Engineer: The target is a Transport inhibitor response 1 domain-containing protein from Gossypium, possibly just one domain of it.

Its sequence is: MIVEDLDLEVLAKSRGRGLQALKLDKCSGFSTDGLLHVGRLCRQLRTLFLEESLIIEKDGQWLHEIAINISFLDTLNFYMTNLVRVCFEDLELTVRNCRYLASVKVRDSEILDLVGFFRAASVLEEFCGSSVNEEPEMYAAVPFPPRLCCLGLTYIRNNKLF

The starting design, an 84-residue minibinder, is: DALAIYLGIRKSLHKQGYRLNKMTVEPDEDSDDDDDDVEVDFIFYNKARGTIIQAIFTDVTKEELEKILEDIKNNPNDSVEIVQ

Co-folded model of the target and the binder:
Amino acid sequence: MIVEDLDLEVLAKSRGRGLQALKLDKCSGFSTDGLLHVGRLCRQLRTLFLEESLIIEKDGQWLHEIAINISFLDTLNFYMTNLVRVCFEDLELTVRNCRYLASVKVRDSEILDLVGFFRAASVLEEFCGSSVNEEPEMYAAVPFPPRLCCLGLTYIRNNKLF
Amino acid sequence: DALAIYLGIRKSLHKQGYRLNKMTVEPDEDSDDDDDDVEVDFIFYNKARGTIIQAIFTDVTKEELEKILEDIKNNPNDSVEIVQ
Repeated sequence: MIVEDLDLEVLAKSRGRGLQALKLDKCSGFSTDGLLHVGRLCRQLRTLFLEESLIIEKDGQWLHEIAINISFLDTLNFYMTNLVRVCFEDLELTVRNCRYLASVKVRDSEILDLVGFFRAASVLEEFCGSSVNEEPEMYAAVPFPPRLCCLGLTYIRNNKLF
Repeated sequence: DALAIYLGIRKSLHKQGYRLNKMTVEPDEDSDDDDDDVEVDFIFYNKARGTIIQAIFTDVTKEELEKILEDIKNNPNDSVEIVQ
């Protein structure tokens, strides 16, 4: 399905105050600029689902705006997308600030401090993410959230990344 | 080292009541031409909660896989189904 940045801007400005779910699975035609409007204006959002969408990625600022504005978020999914420019600090801020966040599924966002991340994500039930630190002792100390029941960790070796 | 990471994760999950239940080994479809790398899918099961945790390792070398398999064989506290 084709969704443009203007469609997202109009939606966020006209209905964003009450919008609780935005599901754009298998969509194309928009960029992270469209998501930026959502992150800034859809402050009651509980579900953002972008799975399998093809998105023109300019930067990761859209996630930062979600982290600071959308405290009721319970589901954040950009799994199987081409969104790789998000930073770990914004993911950590998201789990810290979004106190109801139960499901996080991301594709290629490196989790540089898994211990700190899971300490902040105390209500997390599902996590899928990429790249695991190669320091073995860190994993022995991981405080998996007490409600966690689904964990997808993708291990990527540095010599494979070129 | 995939063995070391696996052992660390297992130790933390063990503290939370999880035990390794199933290990699935598949060719790593994203590994372009490093031959013999595999994907390893670990299923940890918590009997008291009735929950699972799945941990997926990609780009695991054959040497790393052999070490993990040896560790599992030397530590038979639960029945582990191995699927290759």

How does it sit on the target?

Analyst: Every structure and outcome here is computed rather than measured. The binder mainly uses its first helix and third strand. Along the helix, Ala4 meets target Pro136, Ile5 and Ile9 lie against target Tyr139, and Ser12, Leu13 and Gln16 gather around target Phe144.

On the binder's strand, Ile53 contacts target Leu148, Cys149 and Leu151, Ile56 pairs its backbone with target Leu153, and Phe57 rests against target Tyr155. Salt bridges join binder Glu64 to target Arg157, and binder Asp34 and Asp37 to target Lys160.

Engineer: What does F57M, in the third strand, do?

Analyst: Predicted affinity is essentially unchanged, so the starting design remains the parent, the design each mutation is made on. Methionine lies against target Tyr155 as phenylalanine does, suggesting that a flexible hydrophobic chain can stand in for the ring in this setting.

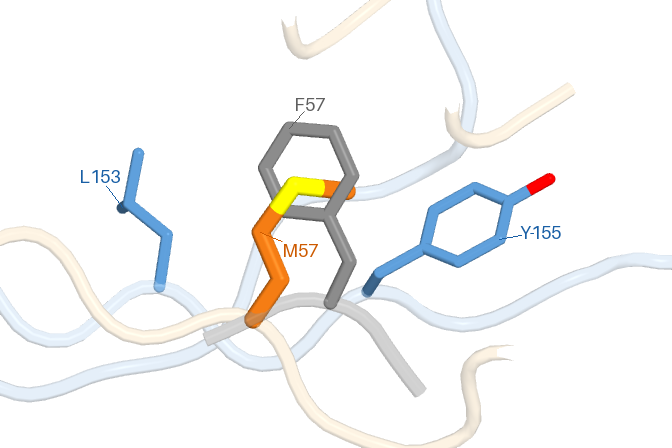
F57M beside target Leu153 and Tyr155, with the old side chain gray, the new one orange and target residues blue. These views use one predicted model apiece and draw its polar contacts as dashes; the discussion ignores those that don't recur across predictions.

Engineer: And K11R, in the first helix?

Analyst: It scores level with the parent and is not kept. Arginine preserves the positive charge and settles against target Ala140, which lysine only grazes. Binder Phe57 also picks up target Leu153, but these added contacts bring no evident benefit.

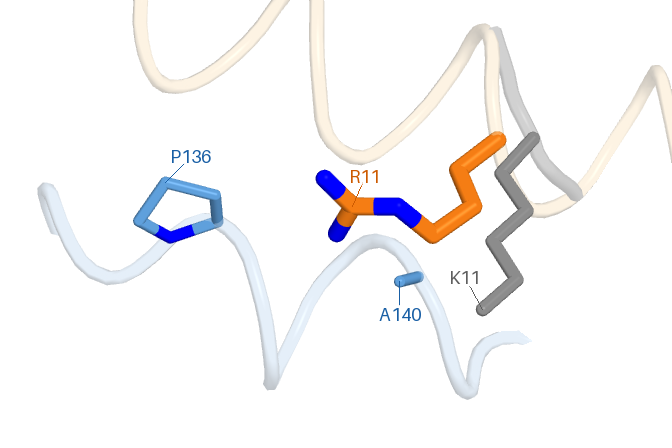
K11R with target Pro136 and Ala140.

Engineer: What happens with I53F, in the third strand?

Analyst: It is predicted to strengthen binding greatly, and this design becomes the parent. Phenylalanine touches the same target residues as isoleucine: Leu148, Cys149 and Leu151. The broader ring probably covers this hydrophobic patch more fully.

Elsewhere, binder Gln54 gains contact with target Cys150, and binder Phe57 trades target Tyr155 for Leu153. The improvement comes even though binder Gln16 and Arg49 lose hydrogen bonds to the target backbone.

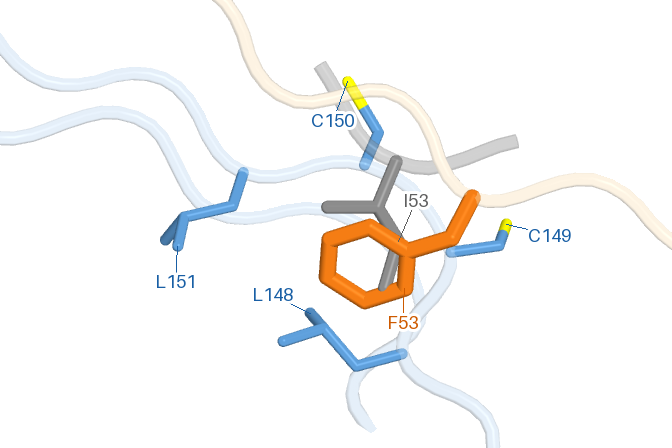
I53F with target Leu148, Cys149, Cys150 and Leu151.

Engineer: With Phe53 in place, how does F57R fare?

Analyst: It scores below the parent, so Phe57 stays. The ring here contacts target Leu153 and Ile156, whereas arginine lies along target Leu153 and Tyr155. Placing a charge among these largely nonpolar side chains may be the cost.

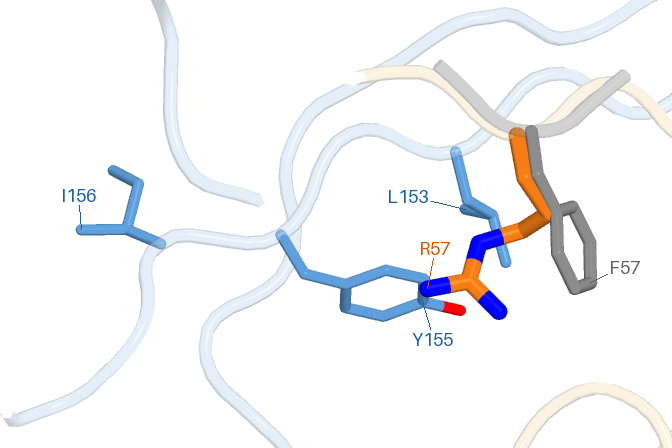
F57R with target Leu153, Tyr155 and Ile156.

Engineer: What about I5F, early in the first helix?

Analyst: Predicted binding holds about steady, and the parent keeps Ile5. Phenylalanine retains the contacts with target Pro136, Tyr139 and Ile156 and also reaches Leu153, while binder Lys15 gains a hydrogen bond to the backbone of target Ala140. This pose seems to have room for the ring without profiting from it.

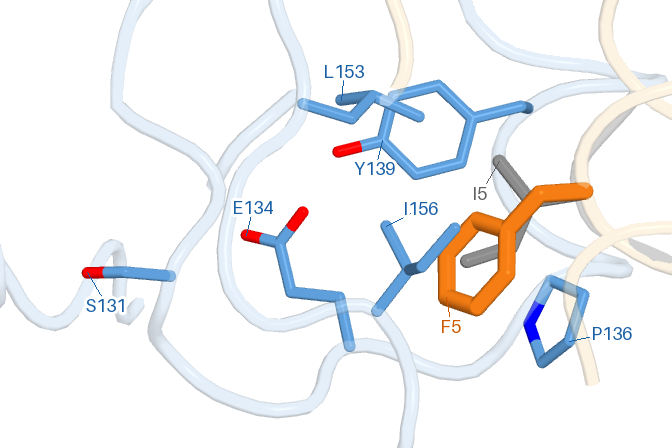
I5F with target residues including Pro136, Tyr139, Leu153 and Ile156.

Engineer: And D1E, at the binder's amino terminus?

Analyst: Predicted affinity decreases, and the mutation is dropped. Aspartate only brushes target Ile156 and Arg157, and glutamate, with the same charge and one more carbon, only brushes target Tyr155. Such faint contacts do not explain the result.

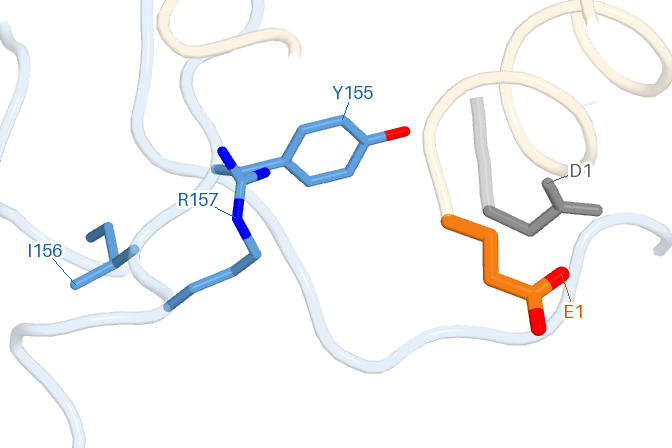
D1E with target Tyr155, Ile156 and Arg157.

Engineer: How does I9M, in the first helix, compare?

Analyst: It scores far below the parent. Isoleucine contacts target Tyr139 and Leu151, but methionine leaves both for target Phe144. The backbone hydrogen bond between binder Gly8 and target Ala140 disappears, as does binder Gln54's contact with target Cys150. The compact, branched isoleucine, which stays, may seat the helix better than a flexible chain.

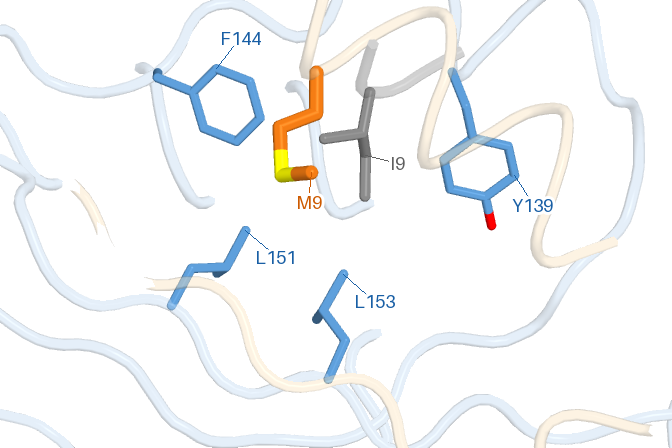
I9M with target Tyr139, Phe144, Leu151 and Leu153.

Engineer: Back on the third strand, what does F53H do?

Analyst: It is predicted to weaken binding sharply, so Phe53 is retained. Histidine still meets target Leu148, Cys149 and Leu151, but the binder shifts. Its Gln54 switches backbone partners from target Cys149 to Leu153, and its Asp37 loses a salt bridge to target Arg157. A smaller, more polar ring is probably a poor match for this oily patch.

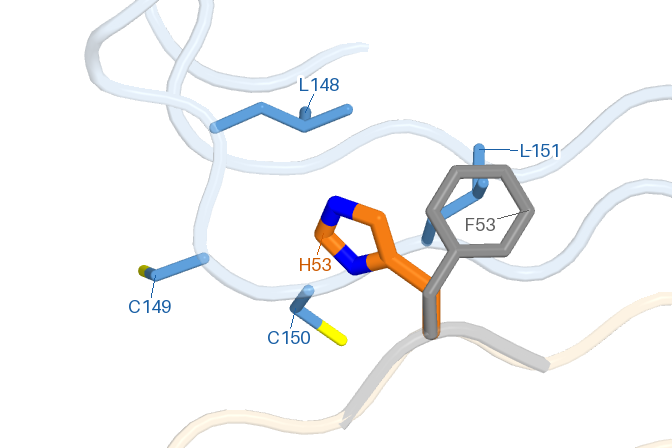
F53H with target Leu148, Cys149, Cys150 and Leu151, the old binder overlaid on the new pose.

Engineer: What comes of L13W, in the first helix?

Analyst: Predicted affinity increases greatly, and the parent now carries both I53F and L13W. Leucine reaches only target Phe144, while tryptophan spans Phe144, Leu151 and Leu153. Its large indole plausibly ties the helix to both the target's loop and its strand.

The binder repositions, bringing its Ile5 against target Glu134 and its Gln16 against target Phe144, with its Ser12 hydrogen bonding to the backbone of target Tyr139. In exchange, binder Asp37 releases target Arg157, and binder Gln54 leaves target Cys149 and Cys150.

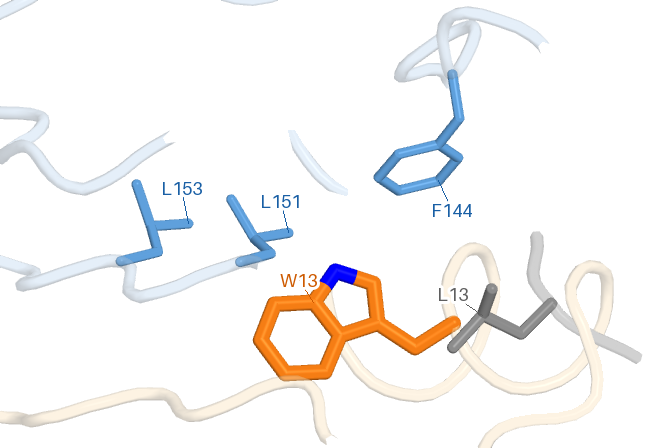
L13W with target Phe144, Leu151 and Leu153.

Engineer: What does I5F do on this parent?

Analyst: This time it scores far below the parent and is discarded. Binder Ile5 sits among target Glu134, Pro136, Tyr139 and Tyr155. With phenylalanine, the binder cannot be placed reliably, so there are no new contacts to interpret. The arrangement with Trp13 may leave less room for a ring that the earlier parent tolerates.

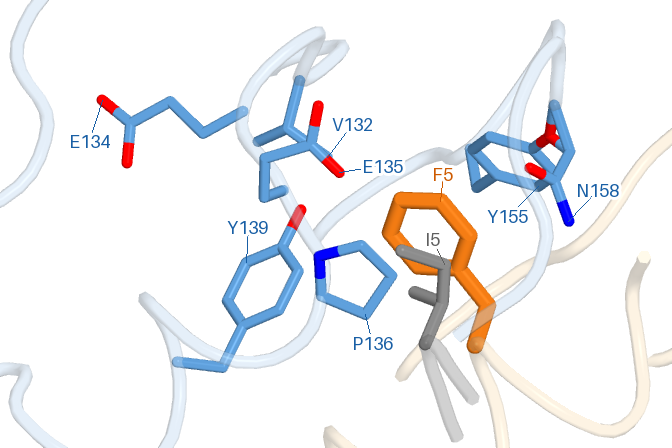
I5F with target residues including Glu134, Pro136, Tyr139 and Tyr155.

Engineer: And F57L, in the third strand?

Analyst: Predicted affinity decreases steeply, so Phe57 remains. In this parent the ring rests against target Tyr155, whereas leucine merely skims target Leu153. The binder slides, its Gln54, Ile56 and Thr58 forming backbone bonds with target Cys149, Leu151 and Leu153, and its Ile5 losing target Glu134 and Pro136. Leucine may lack the reach of phenylalanine or methionine, although the methionine result comes from a different parent.

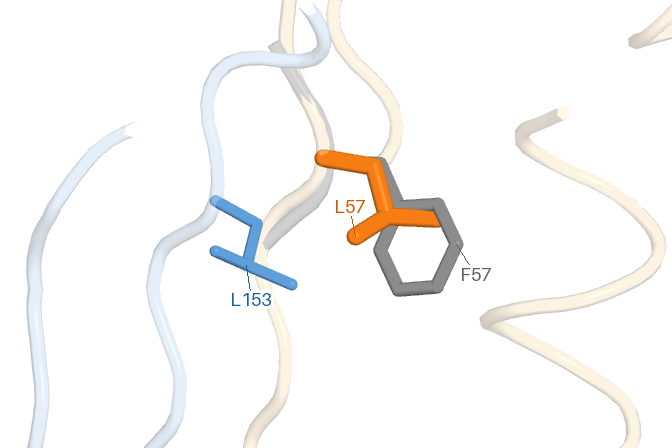
F57L with target Leu153, the old binder overlaid on the new pose.

Engineer: In the second helix, how does E64T turn out?

Analyst: It is predicted to weaken binding considerably and is not adopted. Glutamate forms a salt bridge with target Arg157, while the short, neutral threonine finds no lasting partner. The pose changes, and binder Ile5 loses target Glu134 and Tyr155. Binder Asp37 takes up the bridge to target Arg157, apparently without making up the loss.

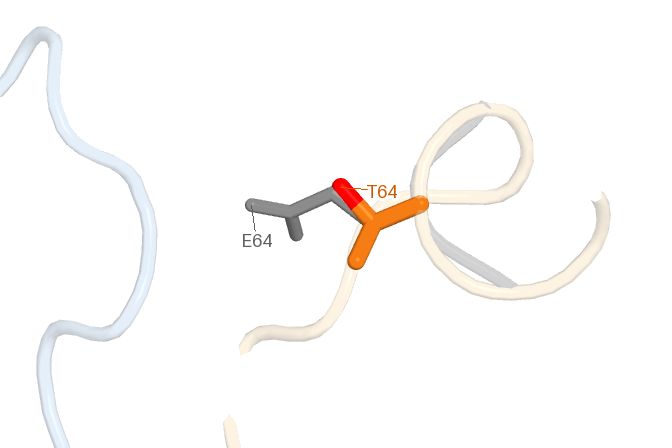
E64T with the old binder overlaid on the new pose and no target residue near enough to draw.

Engineer: What about E64W at the same position?

Analyst: That also scores far below the parent, and Glu64 stays. Tryptophan makes no stable contact in place of the salt bridge, and binder Ile5 again loses target Glu134 and Tyr155. With a small and a large neutral residue both faring poorly, the negative charge facing target Arg157 is probably what matters.

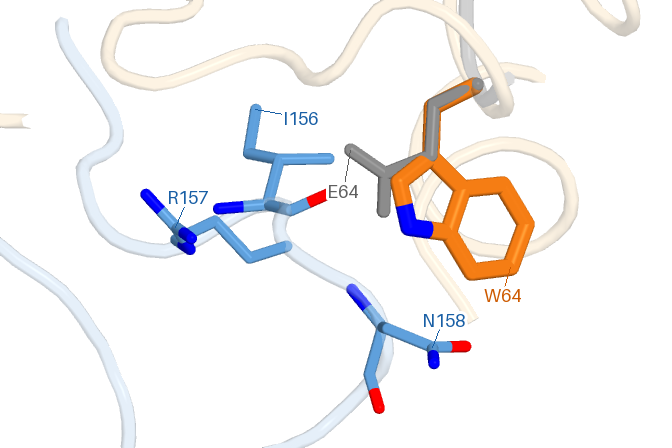
E64W with target Ile156, Arg157 and Asn158, the old binder overlaid on the new pose.

Engineer: How does the round with A4Y, in the first helix, go?

Analyst: Predicted affinity decreases, so alanine is kept. Tyrosine preserves the contact with target Pro136 and adds Glu137, but the binder moves. Its Ile5 loses target Glu134 and Pro136, and its Gly8 loses the backbone bond to target Ala140. A small residue here may let the helix lie closer.

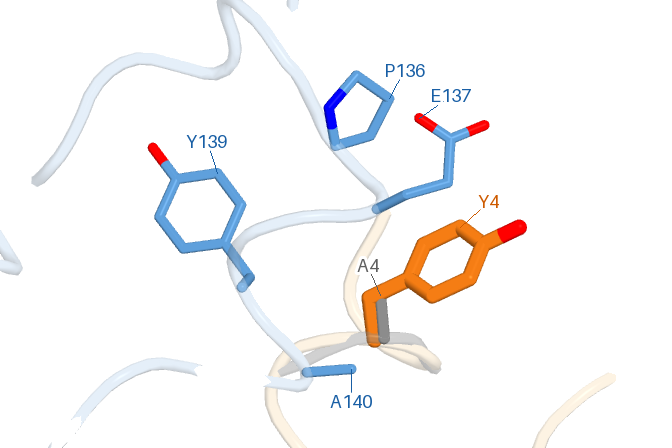
A4Y with target Pro136, Glu137, Tyr139 and Ala140, the old binder overlaid on the new pose.

Engineer: Further along that helix, what does W13Y do?

Analyst: The mutation is predicted to weaken binding greatly and is set aside. Tyrosine holds target Phe144 but not Leu151 or Leu153. As the pose changes, binder Ser12 loses its hydrogen bond to target Tyr139, and binder Gln16 its packing against target Phe144. A single ring with a polar tip seems unable to span what the indole does.

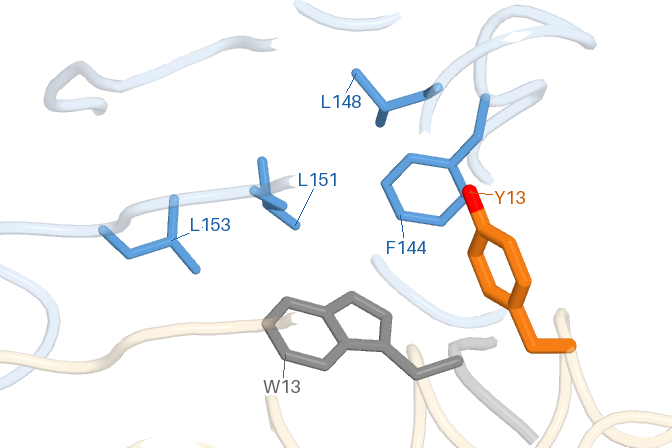
W13Y with target Phe144, Leu148, Leu151 and Leu153.

Engineer: And W13I?

Analyst: It scores far below the parent, leaving Trp13 in place. Isoleucine touches only target Phe144, and the binder shifts, its Ser12 bonding to the backbone of target Val142 instead of Tyr139. Leucine, tyrosine and isoleucine all miss target Leu151 and Leu153, which points to tryptophan's size and reach as its advantage.

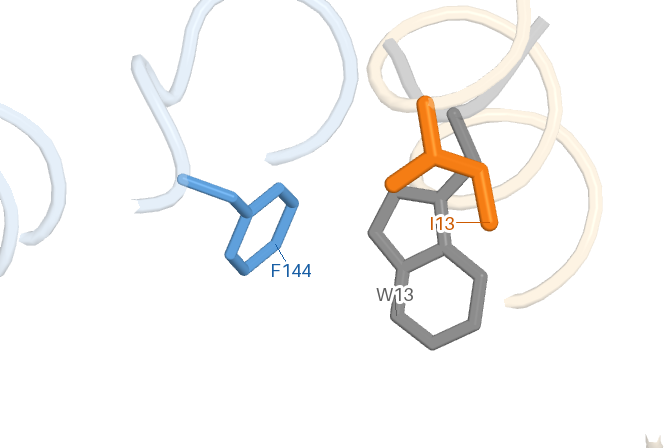
W13I with target Phe144, the old binder overlaid on the new pose.

Engineer: What happens with Q16E, a helical turn further on?

Analyst: Predicted affinity decreases sharply, and Gln16 is retained. Glutamine lies against target Phe144, while glutamate keeps no consistent contact. The binder moves, and its Trp13 loses target Leu151 and Leu153. Since the two side chains are similar in shape, a negative charge beside this hydrophobic surface is the likely problem.

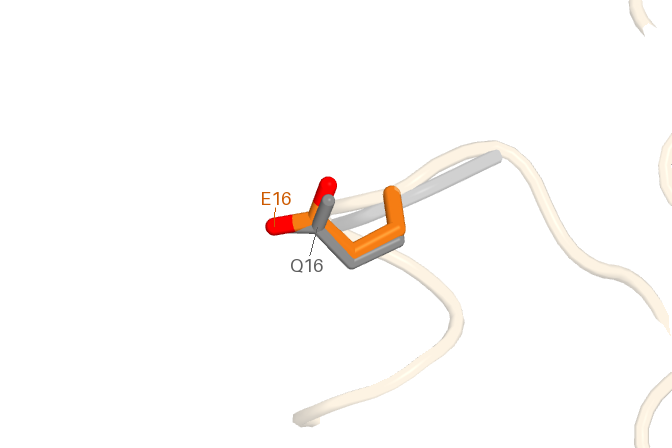
Q16E with the old binder overlaid on the new pose and no target residue near enough to draw.

Engineer: Which design is best overall?

Analyst: The one carrying I53F and L13W, which scores far above the starting design and has a confidently predicted interface.

Its sequence is: DALAIYLGIRKSWHKQGYRLNKMTVEPDEDSDDDDDDVEVDFIFYNKARGTIFQAIFTDVTKEELEKILEDIKNNPNDSVEIVQ

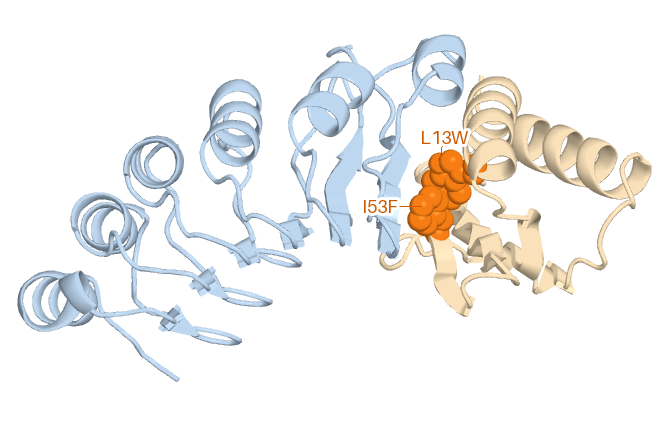
The whole final complex, with the target pale blue, the binder pale orange and the I53F and L13W side chains as orange spheres.

Engineer: So what does this target want from a binder?

Analyst: The predictions favor large hydrophobic rings over the surface formed by target Phe144, Leu148, Leu151 and Leu153: tryptophan at binder position 13 and phenylalanine at 53. Beside them, binder Gln54, Ile56 and Thr58 pair their backbones with the target strand from Leu151 to Tyr155. Phenylalanine is favored at binder position 57, against target Tyr155, and glutamate at 64, opposite target Arg157.

Along the binder's first helix, they favor a small residue at 4, branched isoleucines at 5 and 9 against target Tyr139, and neutral glutamine at 16 against target Phe144.

They disfavor smaller side chains at binder position 13, a polar ring at 53, leucine or arginine at 57, methionine at 9, glutamate at 1 or 16, and loss of the charge at 64. Bulky rings are also disfavored at 4 and, once Trp13 is present, at 5, so a mutation tolerated in one pose needs checking again when the binder moves.